The target is a bacterial PLAT domain-containing protein.

Target sequence: MADYQVQVKTGDVHNGGTNANVFITFHGSDGTSGPYELDTPVENNFEQGNLDAFTLQVDNAGKLQSINIQMDDTGTASGWYLQWVRVTDPSNTQYCFPYNGWMGGGDGPLEVSLTPSDMGNCS

Starting minibinder: MKKFKFEVIFKDVNLSDYLGMNPGFKFKNGKVMGLSMKPSDDYKSLTFYVAAESKEDAKELILETVENMFNISEDKIKSMELIEEKQ

Here is the predicted structure of the unmutated complex.
Amino acid sequence: MADYQVQVKTGDVHNGGTNANVFITFHGSDGTSGPYELDTPVENNFEQGNLDAFTLQVDNAGKLQSINIQMDDTGTASGWYLQWVRVTDPSNTQYCFPYNGWMGGGDGPLEVSLTPSDMGNCS
Amino acid sequence: MKKFKFEVIFKDVNLSDYLGMNPGFKFKNGKVMGLSMKPSDDYKSLTFYVAAESKEDAKELILETVENMFNISEDKIKSMELIEEKQ
């Protein structure tokens, strides 16, 4: 079991938030870890413009090569605007995964695979 | 575990410049289960939703986040107000 810290930025766009359940899977040099639900006790995750921070104690995937973000699209017409995901792995290596696009909502994907950006900051 | 809602108002800060910064941050306290942060429309304030055992623990987590996750100096905080506390 190892600690991952995950930060998810929902875009500040009209109706960009979601009440869907959201899941992350880590794909790395040591294999696949996940899927894991991104949930906290505070019950307002993924509202428009939010930055949500999660701590996961899960299997170590080694050096991250990609992540998978999945949602269950529970009928929102607008979907979810995912801006970026930041992951700090158990070795304190930080990865930024930009998307800047819609998921779900009938027309968007319910699952995306993201690779790390070369940029240090998520924007 | 209690749930706290705080409004943090900043001076001389636009949060759009800071929310993607400082990617190396880790919470010091292993009991952090997560938190949500909603910027105001003008990006001059941040509403924190925190689950913690006490108001004091919630405040500590918020200050740690502001200083260490966003790299915003504490002297840029104009006010920090508890808005709601519930079980």
């Amino acid at each position: 079991m190892a600690d991952y810290q995950v930060q998810v930025k929902t875009g500040d766009v009209h109706n960009g938030g979601t009440n869907a359940n959201v899941f992350i899977t880590f794909h790395g040099s040591d294999g696949t870890s996940g899927p894991y639900e991104l949930d906290t006790p505070v019950e307002n995750n993924f509202e428009q413009g939010n930055l949500d921070a999660f701590t996961l104690q899960v299997d170590n995937a080694g050096k991250l090569q990609s992540i998978n973000i999945q949602m269950d699209d529970t009928g929102t017409a607008s979907g979810w605007y995912l801006q970026w995901v930041r992951v700090t792995d158990p070795s304190n290596t930080q990865y930024c995964f930009p998307y800047n696009g819609w998921m779900g909502g009938g027309d968007g994907p319910l699952e995306v695979s993201l690779t790390p950006s070369d940029m240090g900051n998520c924007s | 575990m209690k749930k706290f809602k705080f409004e943090v108002i900043f001076k001389d800060v636009n949060l759009s410049d800071y929310l993607g910064m400082n990617p190396g941050f880790k919470f010091k306290n292993g009991k952090v289960m997560g938190l949500s942060m909603k910027p105001s429309d003008d990006y001059k304030s941040l509403t924190f939703y925190v689950a913690a055992e006490s108001k004091e623990d919630a405040k500590e987590l918020i200050l740690e986040t502001v200083e260490n996750m966003f790299n915003i100096s504490e002297d840029k905080i104009k006010s920090m107000e508890l808005i709601e506390e519930k079980q």

Every structure and effect we discuss comes from computational prediction, and none has been confirmed by experiment.

## Mutant 1: M37Y

Per the model, M37Y probably impairs recognition of the target severely. The binder's M37, in its second strand, makes a backbone hydrogen bond with target L51 and rests against that leucine. With tyrosine, no reliable pose emerges, so we have no new contacts to inspect. A rigid ring may simply not fit where flexible methionine does. We keep the starting design.

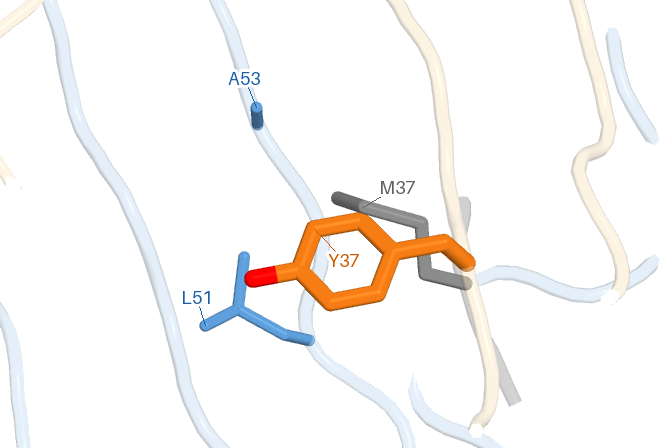
M37Y beside target L51 and A53, with the old side chain gray, the new one orange and target residues blue. Throughout, dashed lines are the polar contacts of just the one model drawn; the description keeps to bonds found in a majority of the models.

## Mutant 2: M21K

Next to the starting design, the M21K variant is predicted to bind better. In this binder loop, methionine only grazes target R86 and N121, while lysine settles against N121. Its charged tip plausibly suits these polar surroundings. Elsewhere, binder M33 gains a backbone hydrogen bond with target T55, and binder K38 a salt bridge with target E47, so the benefit may be spread out. We carry M21K forward.

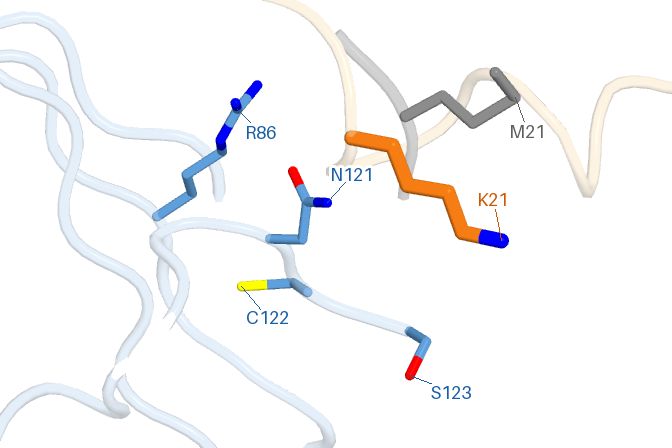
M21K with target R86, N121, C122 and S123.

## Mutant 3: L35Y

The L35Y variant's predicted grip is far looser than before. Binder L35, in the second strand, hydrogen-bonds to target A53, backbone to backbone. Tyrosine keeps that bond and even adds contact with A53, but binder M69 loses touch with that alanine, and binder S36 loses its hydrogen bond to target N45. Perhaps the ring crowds its neighbors, at a cost that new contacts don't repay. Leucine stays.

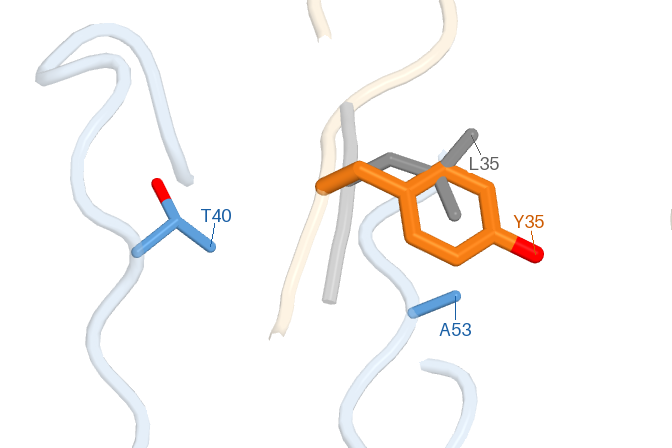
L35Y with target T40 and A53.

## Mutant 4: M37I

In the model, M37I probably does serious harm to recognition. Isoleucine keeps both the backbone bond and the packing with target L51. Yet the contacts that arrived with M21K, to target N121, T55 and E47, disappear as others form. Isoleucine branches right beside the backbone and may shift how the binder sits. Together with the tyrosine result, this suggests a need for a slender, flexible side chain, and we keep M37.

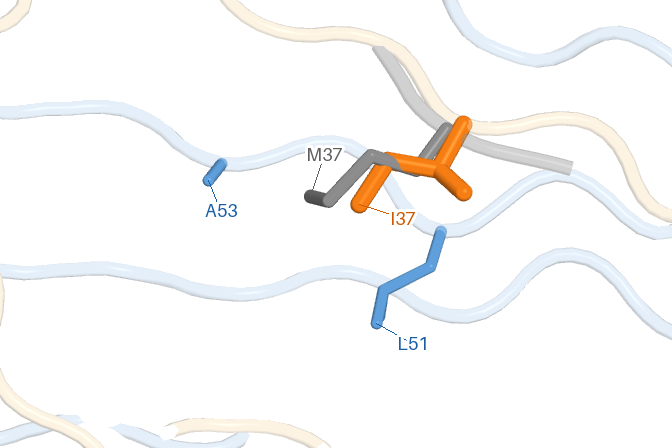
M37I with target L51 and A53.

## Mutant 5: L35M

Compared with the best design so far, the L35M variant is expected to bind about equally well. The backbone bond to target A53 is unchanged. Methionine is greasy like leucine and similar in size, which may explain why it is tolerated where tyrosine is not. With no gain, we stay with leucine.

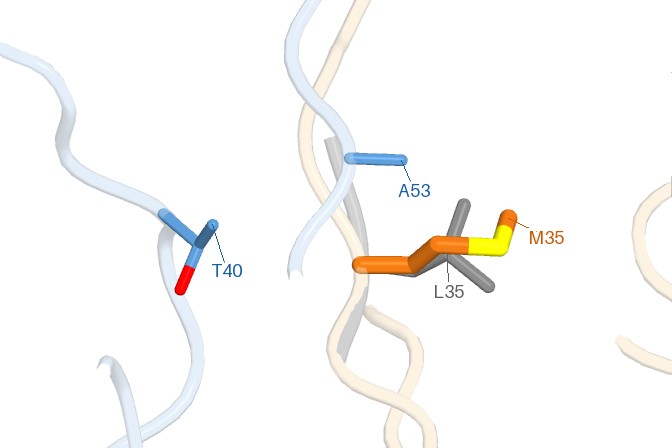
L35M with target T40 and A53.

## Mutant 6: P39K

The P39K variant's modelled grip is looser than before. Proline, in the binder's second strand, just brushes target G49. Lysine lies against it, forms a salt bridge with target D12, and bonds through its backbone to target N50. But binder K3 loses its salt bridge with target E43, and binder K21 and S36 lose contacts too. An attractive local charge pair can apparently cost more elsewhere than it brings. Proline stays.

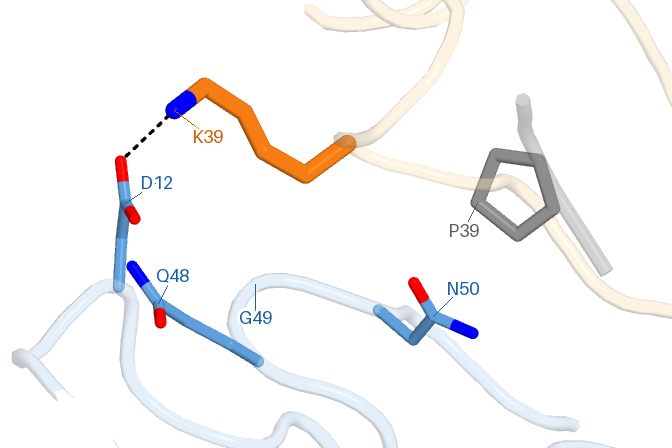
P39K with target D12, Q48, G49 and N50, the old binder overlaid on the new pose.

## Mutant 7: N22G

According to the model, N22G probably enhances recognition greatly. Before and after, this binder loop position makes a backbone hydrogen bond to target R86, so the contacts don't explain the gain. Glycine can adopt backbone angles that strain other residues, and it may let the loop sit more comfortably. N22G joins M21K in the best design so far.

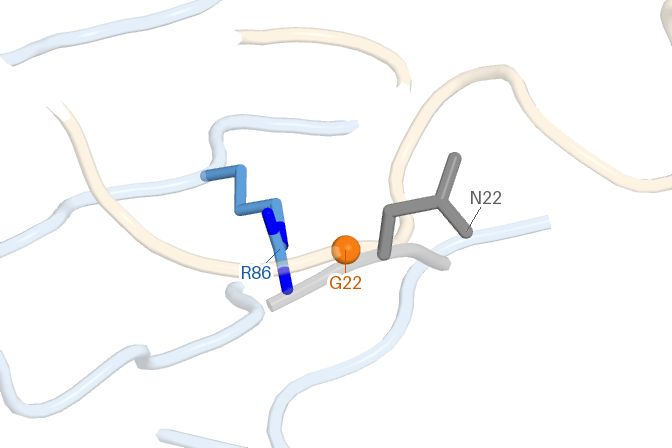
N22G with target R86.

## Mutant 8: K38R

Next to the best design so far, the K38R variant is predicted to bind worse. From the binder's second strand, lysine makes a salt bridge with target E47 and hydrogen bonds to target N50 and the backbone of Q48. Arginine keeps only the Q48 bond. The charge is the same, but its broad, flat tip seems to fit this loop less well. We keep lysine.

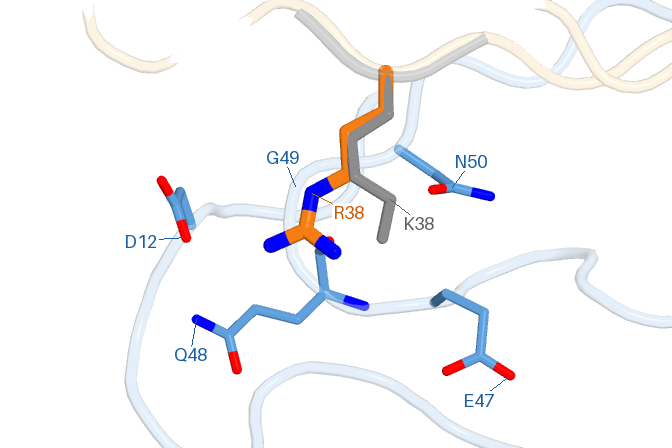
K38R with target D12, E47, Q48, G49 and N50.

## Mutant 9: Y49E

With Y49E, the computed grip is looser than before. Tyrosine, in the binder's third strand, covers target V42 and N44. Glutamate stays against N44 and hydrogen-bonds to it, but gives up V42. Losing that nonpolar contact likely matters, and extra negative charge may be unwelcome on an acidic target. Tyrosine stays.

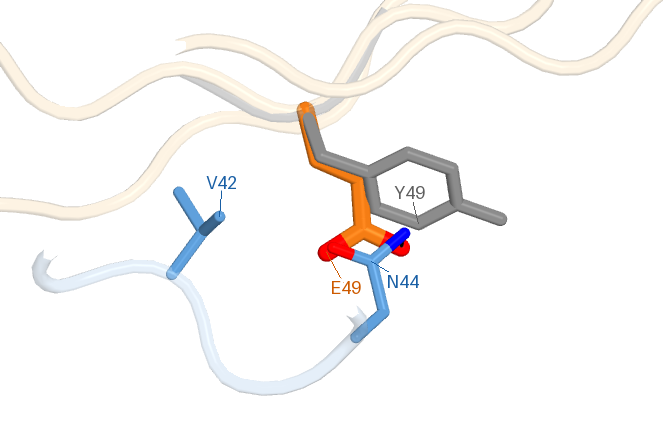
Y49E with target V42 and N44.

## Mutant 10: F27L

Per the model, F27L probably impairs recognition. In the best design so far, this binder loop phenylalanine only skims target Q5 and T55, and leucine skims T55 alone. Farther off, binder K38 loses its bond to target N50. Such small changes explain little, though the ring may help support the loop. We keep F27.

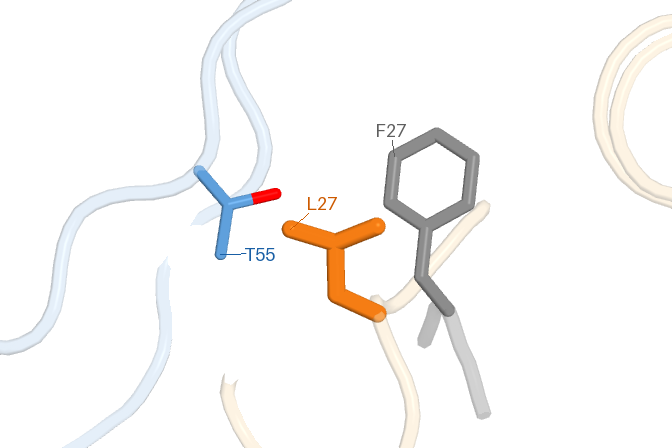
F27L with target T55.

## Mutant 11: F25T

Against the best design so far, the F25T variant is expected to bind worse. Both residues make the same backbone hydrogen bond from the binder's loop to target Q5, so the contacts offer no explanation. Here too, an aromatic ring might be helping the loop hold its shape. F25 stays.

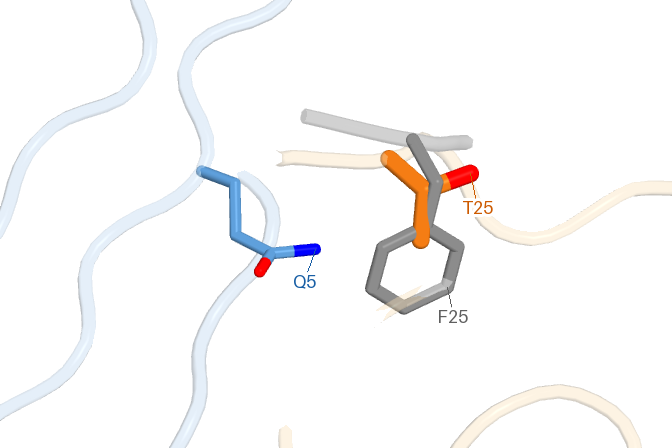
F25T with target Q5.

## Mutant 12: K26E

The K26E variant's predicted hold on the target is weaker than before. Lysine, in the same binder loop, lies against target D3 and forms a salt bridge with it. Glutamate puts a negative charge beside that aspartate, most likely turning attraction into repulsion. We keep lysine.

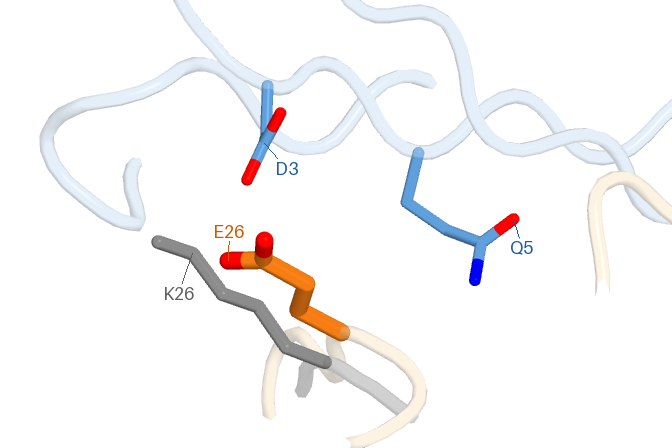
K26E with target D3 and Q5.

## Mutant 13: G24P+G30K+L35M

In the model, G24P+G30K+L35M probably enhances recognition. Binder G24 makes only glancing contact with the target, whereas proline nestles against target N92 and Q94. Binder K30 forms a salt bridge with target D3, while binder K26 trades its own bridge for a bond to the D3 backbone. Binder M35 keeps the backbone bond to target A53.

L35M alone made little difference earlier, which points toward the loop edits, but we can't assign the credit to any one. All three go forward.

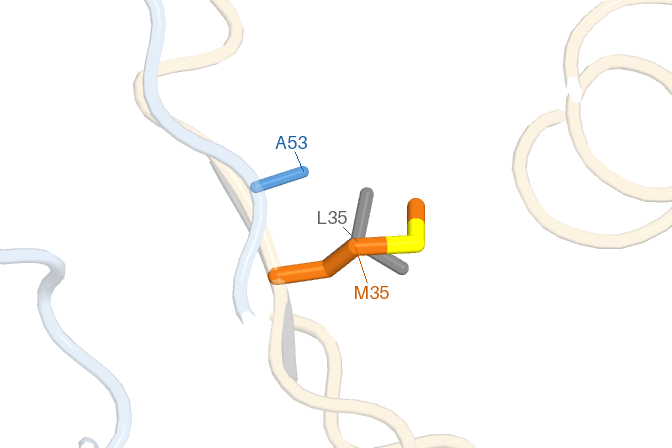
The L35M edit of this mutant, with target A53.

## Mutant 14: M35K

Next to the best design so far, the M35K variant is predicted to bind far worse. The backbone bond to target A53 survives, but binder P23 and K26 lose contacts with target Q94, D3 and T88. Lysine resembles methionine in shape, so the likely problem is a charge in a spot that prefers a nonpolar chain. Methionine stays.

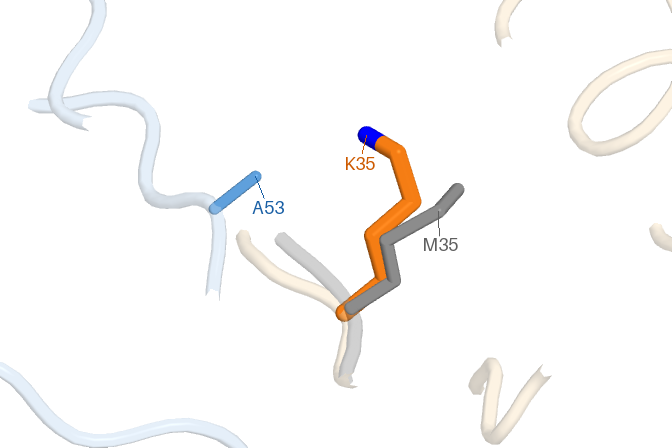
M35K with target A53.

## Mutant 15: F70Y

The F70Y variant's modelled grip is looser than before. Phenylalanine, on the binder's helix, presses against target L51, and tyrosine hardly reaches it. The added hydroxyl may keep the ring from seating on this nonpolar patch. We keep F70.

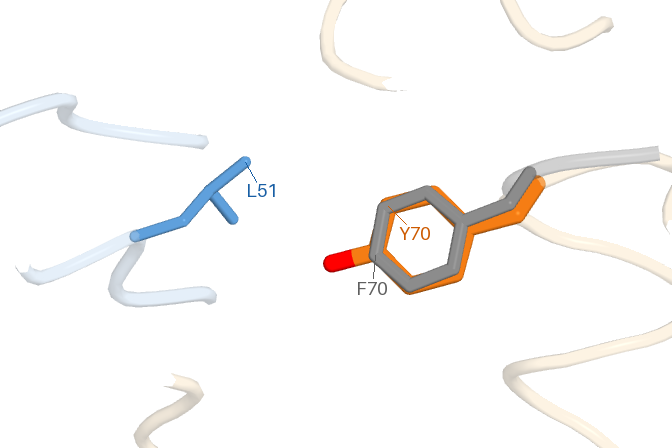
F70Y with target L51.

## Mutant 16: P24S

Per the model, P24S probably leaves recognition about intact. Binder P24 leans on target N92 and Q94. Serine stays against Q94 and hydrogen-bonds to both, using its backbone for Q94. Polar bonds seem able to replace proline's packing, so the ring isn't essential here. With no gain, proline stays.

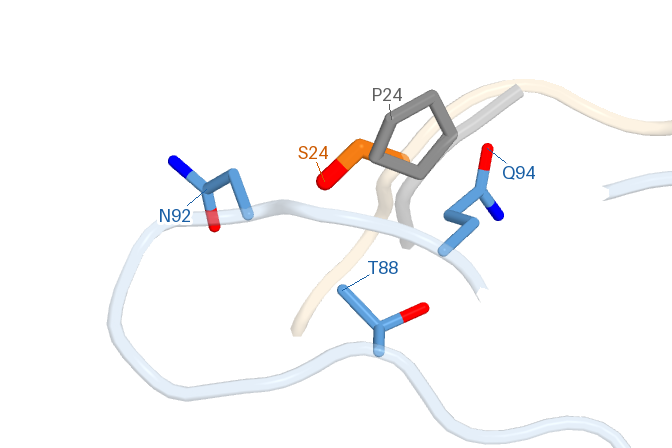
P24S with target T88, N92 and Q94.

## What the target wants

The best design overall carries M21K+N22G+G24P+G30K+L35M. It is predicted to bind far better than the start, with a confidently modelled interface.

Final sequence: MKKFKFEVIFKDVNLSDYLGKGPPFKFKNKKVMGMSMKPSDDYKSLTFYVAAESKEDAKELILETVENMFNISEDKIKSMELIEEKQ

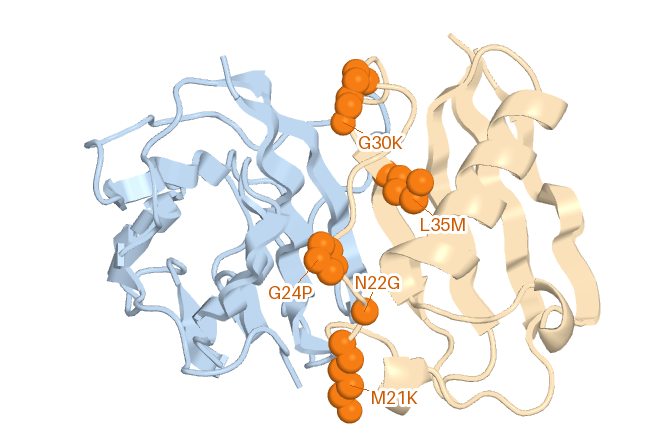
The final complex, with the target pale blue, the binder pale orange and side chains that differ from the start as orange spheres.

The predictions favor a binder that pairs its backbone with the target's strand, through binder positions 33, 35 and 37 to target T55, A53 and L51. They prefer leucine or methionine at 35, methionine at 37, and phenylalanine at 70 against target L51. Binder Y49 and A51 cover target V42 and P41.

In the binder's loop, they favor lysine at 21 by target N121, glycine at 22 by target R86, proline or serine at 24, and phenylalanines at 25 and 27. Lysines suit the target's acidic residues: binder K26 and K30 by D3, K3 by E43, and K38 in the loop around E47 and Q48.

The changes to avoid, on these predictions, are tyrosine or lysine at binder position 35, tyrosine or isoleucine at 37, and glutamate at 26 or 49. Even K38R and F70Y, conservative as they look, weaken predicted binding, and so does P39K despite its new salt bridge.